Nanobody variants against a HicA family toxin

The target is the type II toxin-antitoxin system HicA family toxin from an Anaerolineae bacterium.

Target sequence: MSKRAKRLQRIRQNPRNVSLRELQAVLEDFGFVLDRSSGSHHSFVGTINGEAVLLTIPLAHPLKAVYVKQALALIDQVVDESDEEVDEEAAHDQE

Starting nanobody, numbered sequentially along the chain: QVQLVESGGGLVQPGGSLRLSCAASGFTFSDYSMGWFRQDPGKEREFVAALTGSSGITAYADSVKGRFTISRDNAKNTLYLQMNNPKPEDTAVYYCARIDGSGIISDQGAYDYWGQGTQVTVSS

Here is the predicted structure of the unmutated complex.
């Protein structure tokens, strides 16, 4: 299981205990880029089916689970868009 | 209070050009992604173009790609739509709009504030 696959799985298993740094790393792994950061919010831009998508996350420690789940739903669409089968990663690629 | 005021609409001939402006006030303009939509009477609003906040990412409807250009001037709190080579099917009321959250930037449901609109008429 790759490092990004392990990170994604950990977040899916416990979305109530996720830091901004962890979620940002996963978002960036799947092609999202930071668009705006303020003292109260971070916004990311990604692409789903050729459409630009904005994800705005209110800062909290840990992040509120509703926003973590929203990010995971977008990442799931990115995975499906790549036309890969939805498998747990079979290749073990340690970083 | 958030205000968006469109201007620059009017009559234009096919193959000409027109630039729409959207003056923004009541919020920190540079922090927000913005878009243009258009609407004929009795129809749903149609996405035209969007521009993100600081990342500079643009999106265009297929019907306007290569002809329209979205841009912004953060110092003037103004969003622009440059309309080159307009066609009769571009005739519509054009609306400026702001995103304040999450969503697909081509989806009108992602936009929380809208201007009053400016009419563009492309003569045939």
């Amino acid at each position: 299981m790759s490092k990004r696959a392990k990170r994604l799985q950990r977040i899916r298993q416990n979305p109530r205990n996720v830091s901004l740094r962890e979620l940002q790393a996963v978002l960036e792994d799947f092609g999202f880029v930071l668009d705006r950061s303020s003292g109260s919010h971070h916004s990311f831009v990604g692409t789903i089916n050729g459409e630009a998508v904005l994800l705005t996350i209110p800062l909290a420690h840990p992040l509120k689970a509703v926003y973590v789940k929203q990010a995971l739903a977008l990442i799931d669409q990115v995975v499906d868009e790549s036309d890969e089968e939805v498998d747990e990663e079979a290749a073990h690629d340690q970083e | 209070q958030v205000q968006l005021v469109e201007s620059g609409g009017g009559l234009v001939q096919p193959g000409g050009s027109l630039r729409l402006s959207c003056a923004a006030s009541g919020f920190t303009f540079s922090d927000y992604s913005m878009g243009w939509f258009r609407q004929d009477p009795g129809k749903e609003r149609e996405f035209v173009a969007a521009l993100t906040g600081s990342s500079g990412i643009t999106a265009y409807a297929d019907s306007v790609k290569g002809r329209f250009t979205i841009s912004r001037d953060n110092a003037k709190n103004t969003l622009y739509l440059q309309m080159n080579n307009p066609k009769p099917e571009d005739t519509a009321v054009y609306y400026c709009a702001r995103i304040d959250g999450s969503g697909i930037i081509s989806d009108q449901g992602a936009y929380d504030y809208w201007g009053q609109g400016t009419q563009v008429t492309v003569s045939s």

All structures here are predicted, and every outcome comes from scoring those modelled interfaces, not from measurement.

1. I104Y, in CDR3, outperforms the starting design in silico. The isoleucine packs only against target E51, whereas the tyrosine lies against target I48, E51 and V53 and hydrogen bonds to Q77. Binder S106 loses its hydrogen bond to target E51. The likely advantage is a broad ring that covers more nonpolar surface while offering a polar tip. This variant becomes the parent sequence.

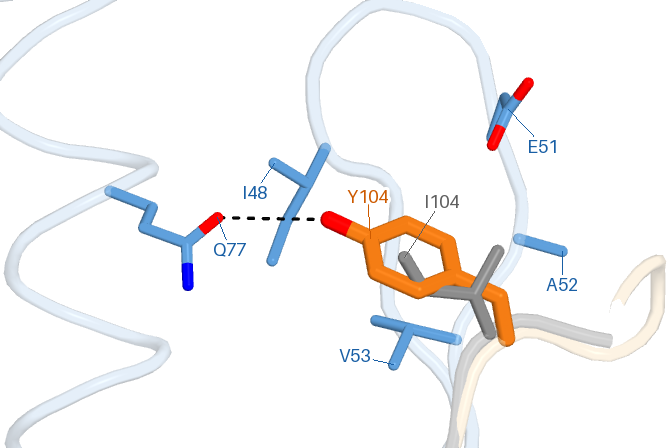
I104Y beside target I48, E51, V53 and Q77, with the old side chain in gray, the new one in orange and target residues in blue. Each close-up shows one of several predicted models, with close polar atoms joined by dashes; the discussion ignores those that don't recur across predictions.

2. With S102G, also in CDR3, predicted binding is reduced. The serine hydroxyl hydrogen bonds to the backbone of target T56, while glycine only grazes target L54 and Q70. Removing that anchor, and perhaps loosening the loop, probably accounts for the drop. S102 stays.

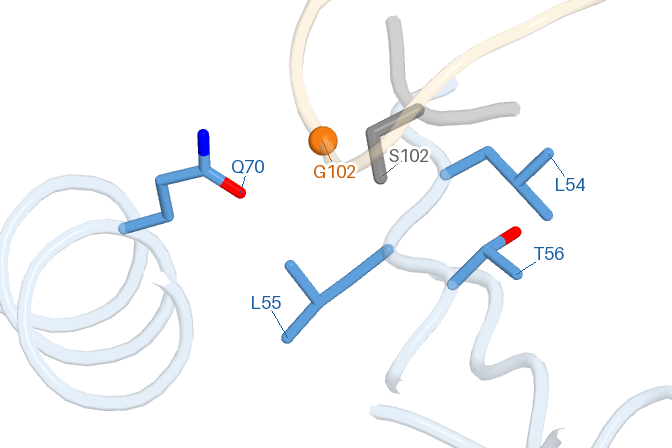
S102G near target L54, L55, T56 and Q70.

3. S54K, in CDR2, leaves predicted binding unchanged. The serine side chain's hydrogen bond to the backbone of target D35 gives way to lysine packing against that residue, and binder S106 regains its bond to target E51. The main chain at binder position 54 holds D35 in both models, which may be why the side chain matters little. The swap is not kept.

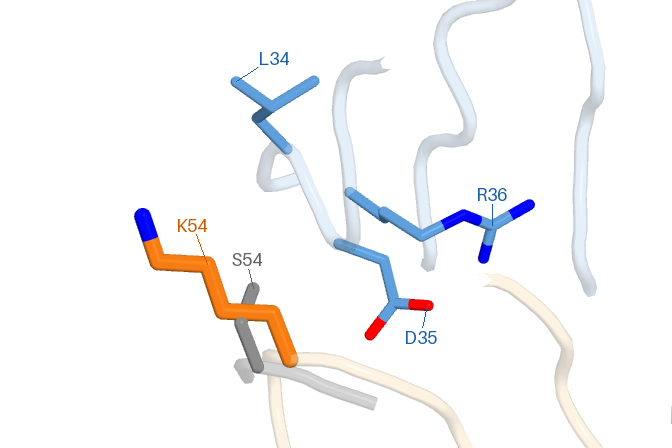
S54K alongside target L34, D35 and R36.

4. T52M+Y104S is far inferior by the score. In CDR2, methionine trades the threonine's hydrogen bond to target D35 for packing on target V45. In CDR3, serine hydrogen bonds to target E51, as does neighbouring S106, but the tyrosine's packing on I48, E51 and V53 and its bond to Q77 are gone. Binder I57 also leaves target V45, and binder I105 leaves target L54. Losing the ring is a plausible contributor, though the two swaps cannot be separated here. Both are discarded.

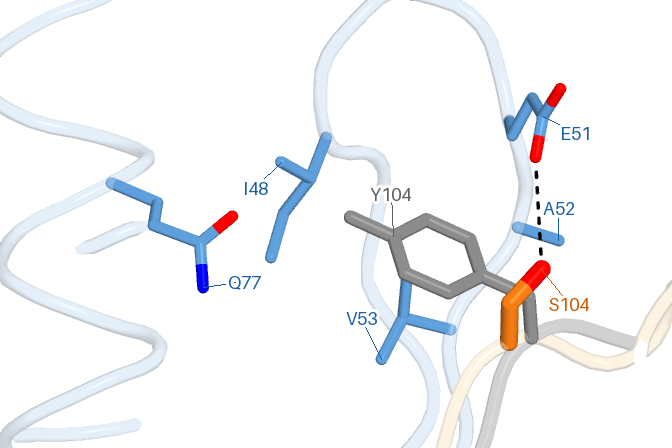
Y104S with target I48, E51, V53 and Q77.

5. S33N, in CDR1, underperforms in silico. Serine and asparagine both hydrogen bond to target D35, so the direct contact does not explain the result. Binder S54 loses its backbone-to-backbone bond with D35, suggesting that the larger amide disturbs how the adjacent CDR2 sits. The parent sequence stands.

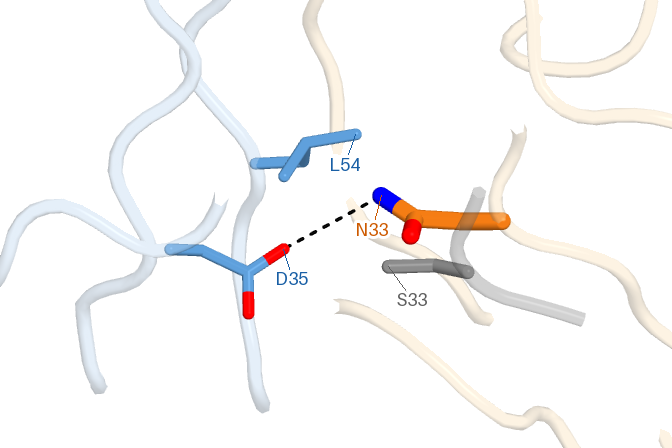
S33N near target D35 and L54.

6. With I105L, in CDR3, the modelled interface improves. Both residues pair their backbone with target A52 and pack against it, although leucine drops the isoleucine's contact with target L54 in this model. Binder T52 gains packing on target V45, and binder S106 bonds to target E51. Against that, binder Y104 loses target I48 and Q77, and binder S54 loses its backbone pairing with target D35. These mixed changes offer no clear cause for the gain. L105 joins Y104 in the parent sequence.

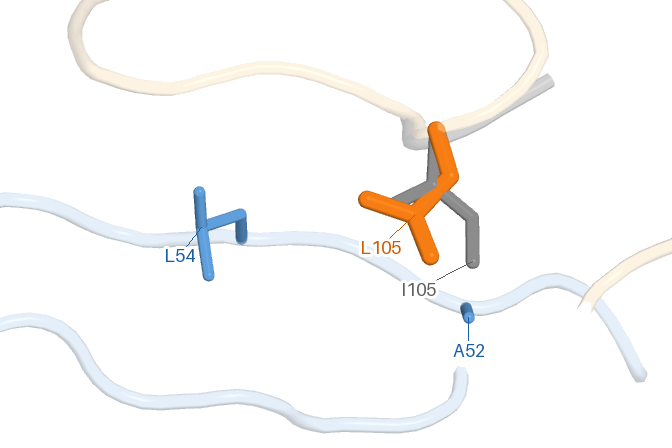
I105L against target A52 and L54.

7. L105V is inferior by the score. Valine keeps the backbone bond and packing with target A52 and adds packing on target L54. Binder T52 and Y104 also gain hydrogen bonds to target D35 and Q77, respectively, so lost contacts are not the explanation. Valine and isoleucine both branch at the beta carbon and both trail leucine, which hints that side-chain shape matters here. Leucine is retained.

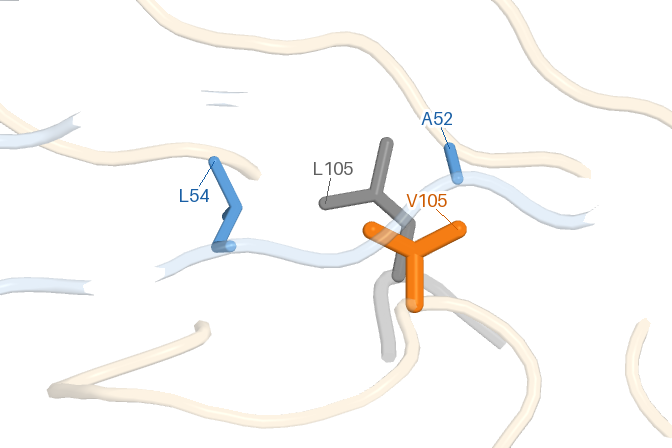
L105V against target A52 and L54.

8. S33V+G53K is superior by the score. In CDR1, a serine that only brushes target D35 and L54 becomes a valine that packs on L54. In CDR2, lysine preserves the glycine's backbone hydrogen bond to target D35, packs along that residue and hydrogen bonds to target S43. Binder Y104 also recovers its contact with target I48. A nonpolar group beside leucine and a positive charge near aspartate both make chemical sense, but neither swap is tested alone, so the gain belongs to the pair. Both enter the parent sequence.

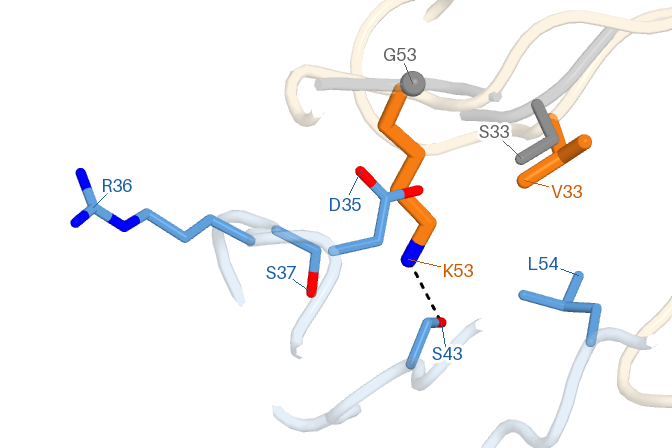
G53K and S33V with target D35, S43 and L54.

9. S54R makes no appreciable difference to predicted binding. The main-chain bond to target D35 survives, while the serine's hydrogen bond to the backbone of target R36 is lost and the new arginine sits near R36's like charge. As with lysine earlier, the preserved backbone contact seems to be what counts. The parent sequence keeps serine.

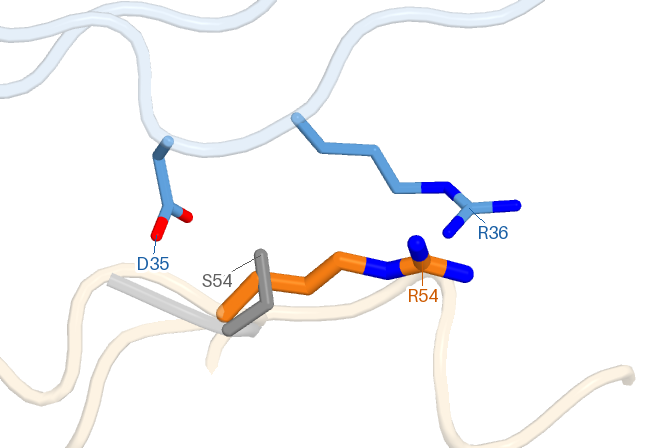
S54R next to target D35 and R36.

10. I99T, in CDR3, is level with the parent sequence by the score. Isoleucine packs on target L54, which the smaller, more polar threonine hardly reaches. New hydrogen bonds form from binder D31 to the backbone of target G39 and from binder D100 to target H41, and these may offset the lost packing. The swap is not carried forward.

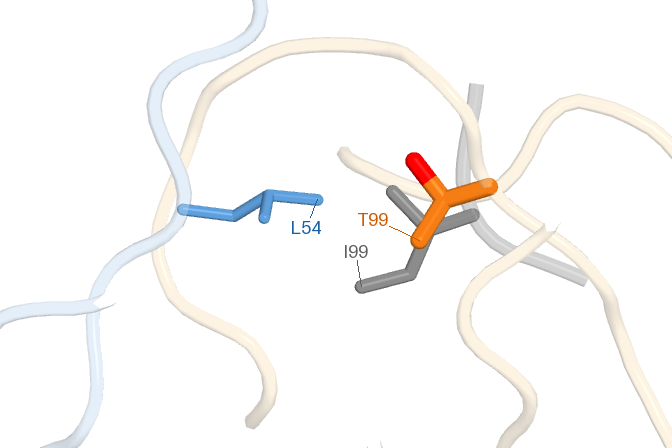
I99T near target L54.

11. With Y111F, in CDR3, the modelled interface deteriorates. Neither ring makes a steady contact with the target, yet binder S55 loses both its side-chain hydrogen bond and its packing with target D35. The tyrosine hydroxyl may help support the nanobody's own loop arrangement, but the contacts do not show how the effect reaches CDR2. Y111 stays.

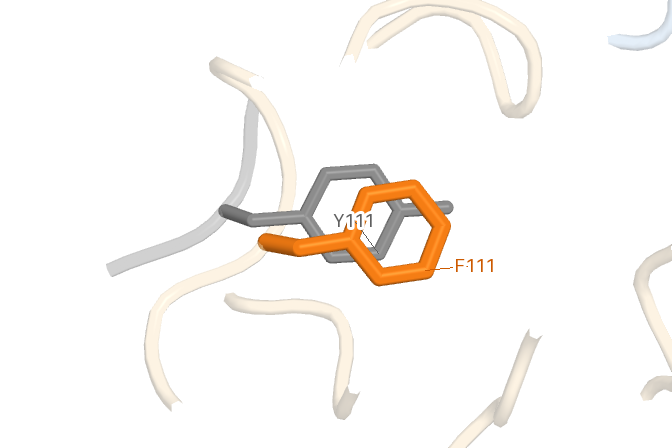
Y111F, with no target residue close enough to be drawn.

12. S55G, in CDR2, underperforms in silico. Serine holds target D35 through its backbone, its hydroxyl and packing, whereas glycine has no lasting target contact. The loop's other contacts rearrange. Binder K53 gives up its packing on target D35 and its bond to S43, bonding to the backbone of target H41 instead. Binder T52 exchanges packing on target V45 for a bond to D35, and binder I57 packs on D35. The serine appears to set how CDR2 meets this aspartate, and it is retained.

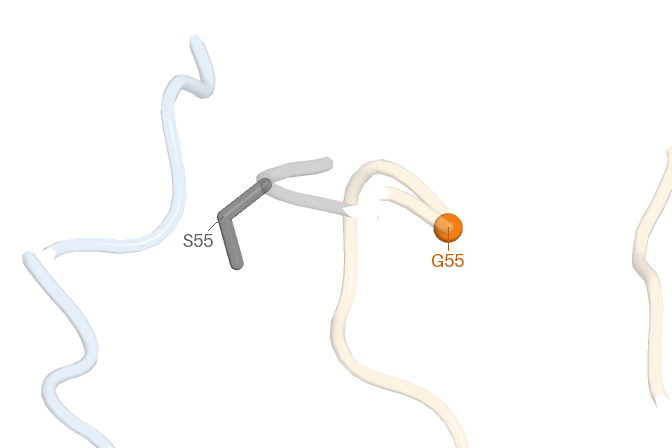
S55G, with the old binder laid onto the new pose and no target residue close enough to be drawn.

13. For S54R+I99T, predicted binding is reduced, although each swap alone is neutral on this same parent sequence. The arginine keeps the backbone bond to target D35, loses the serine's bond to target R36 and now packs against R36 despite their like charges. The threonine again has little contact with target L54. Binder D100 gains a backbone bond to target T56, but the two new bonds seen with I99T alone do not appear. Two individually tolerable losses may add up, and the pair is set aside.

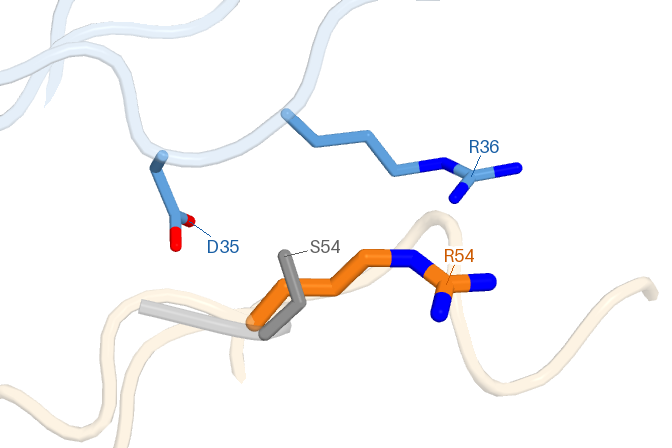
S54R beside target D35 and R36.

14. L105D underperforms by a wide margin in silico. In the parent sequence, leucine pairs its backbone with target A52 and packs on both A52 and L54. With aspartate, the complex cannot be modelled with confidence, so no new contacts can be described. A carboxylate would probably pay heavily for shedding water against these nonpolar side chains. L105 remains.

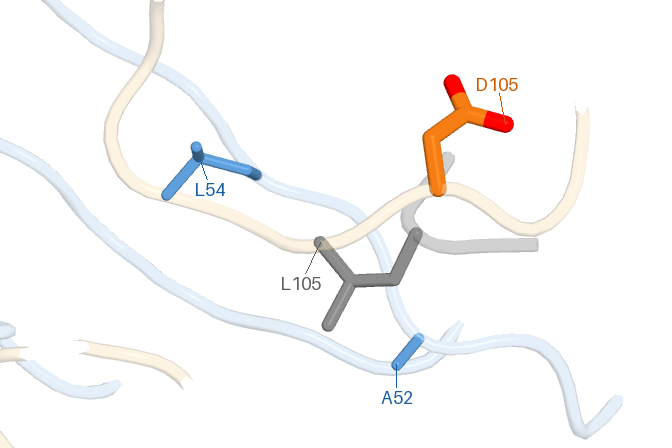
L105D laid onto the earlier design's pose, near target A52 and L54.

15. With S54R+G101E, predicted binding is unchanged. The arginine again keeps the main-chain bond to target D35 and gives up the serine's bond to target R36. In CDR3, glutamate preserves the glycine's backbone bond to target T56 and adds packing against it, while binder D31 packs on target R36. Since S54R alone is also neutral, the glutamate appears tolerated without adding an advantage. Neither swap is adopted.

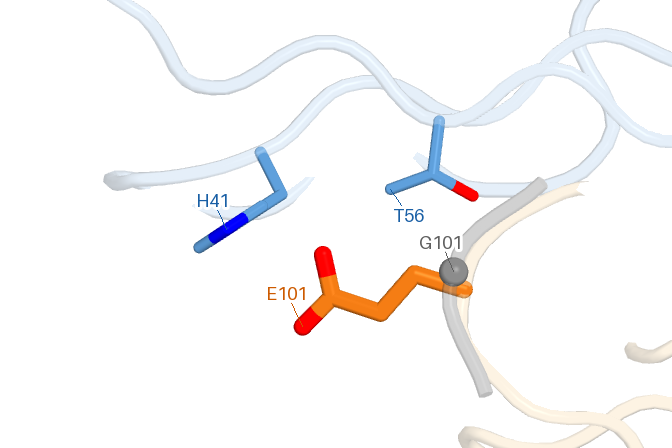
G101E near target H41 and T56.

16. Y104H is inferior to the parent sequence by the score. Tyrosine spans target I48, E51 and V53, while histidine packs only on V53. The smaller, more polar ring seems unable to cover this patch, consistent with the earlier advantage of tyrosine over isoleucine. Y104 is kept.

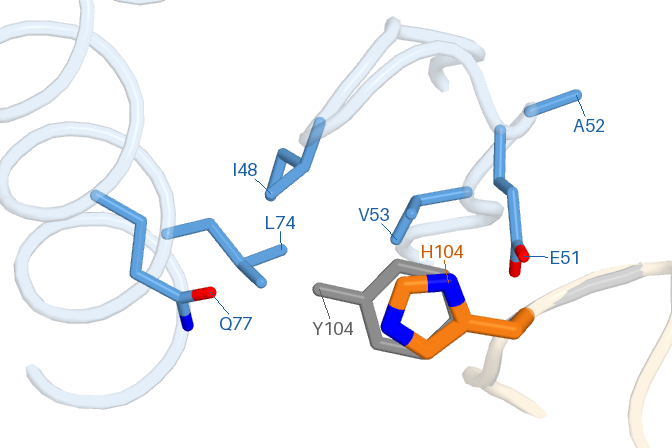
Y104H with target I48, E51, V53 and Q77.

17. G101H performs about as well as the parent sequence in silico. The glycine's backbone bond to target T56 disappears, and histidine makes only glancing contact with target L54 and T56. Binder S54 gains a hydrogen bond to the backbone of target D35. Together with the glutamate result, this suggests that binder position 101 has room for larger side chains but gains little from them. Glycine stays.

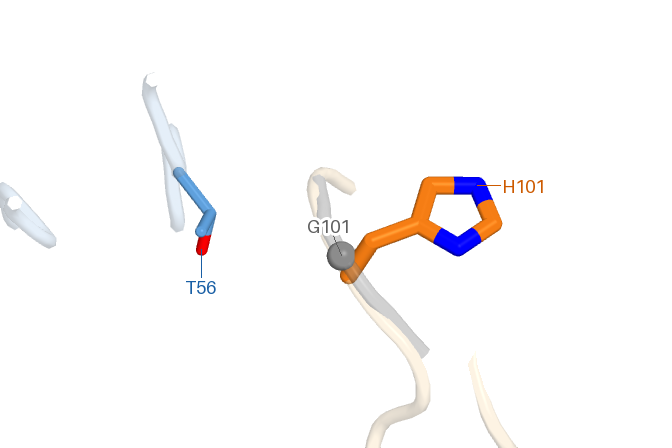
G101H beside target T56.

The best design overall is variant 8, which carries S33V+G53K+I104Y+I105L relative to the start. It is far superior to the starting nanobody by the score, and its interface is predicted with confidence.

Final sequence: QVQLVESGGGLVQPGGSLRLSCAASGFTFSDYVMGWFRQDPGKEREFVAALTKSSGITAYADSVKGRFTISRDNAKNTLYLQMNNPKPEDTAVYYCARIDGSGYLSDQGAYDYWGQGTQVTVSS

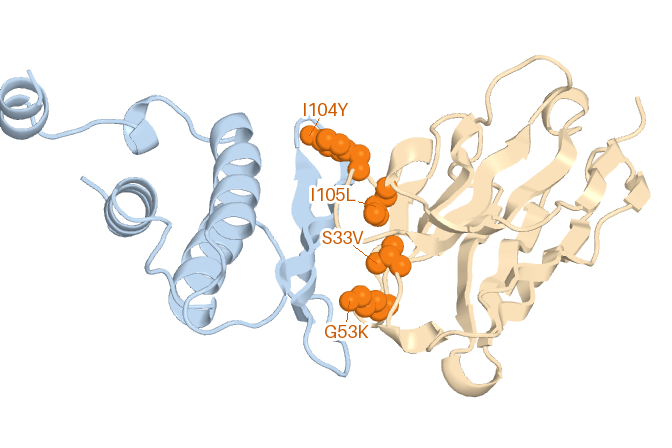
The whole final complex, with the target in pale blue, the binder in pale orange and side chains that differ from the start as orange spheres.

The predictions favor a binder whose CDR3 runs along the target strand from A52 to T56. Binder G103 and L105 pair their backbones with target L54 and A52, and the hydroxyl of binder S102 holds the backbone of T56. Position 104 does best with a large aromatic side chain, tyrosine among those tried, covering target I48, E51 and V53. Position 105 needs a nonpolar side chain, with leucine preferred to isoleucine or valine.

The second anchor in the models is target D35, held by the backbone of binder residues 53 to 55 and the hydroxyl of S55. The predictions also favor binder V33 and K53 as a pair, the valine packing on target L54 and the lysine reaching target D35 and S43. Binder positions 54, 99 and 101 tolerate the single swaps tried, but none improves predicted binding.

The models argue most strongly against aspartate at binder position 105 and against T52M+Y104S. They also disfavor glycine at 55 or 102, histidine at 104, asparagine at 33, the S54R+I99T combination, and removing the hydroxyl of Y111, even though that residue has no steady contact with the target.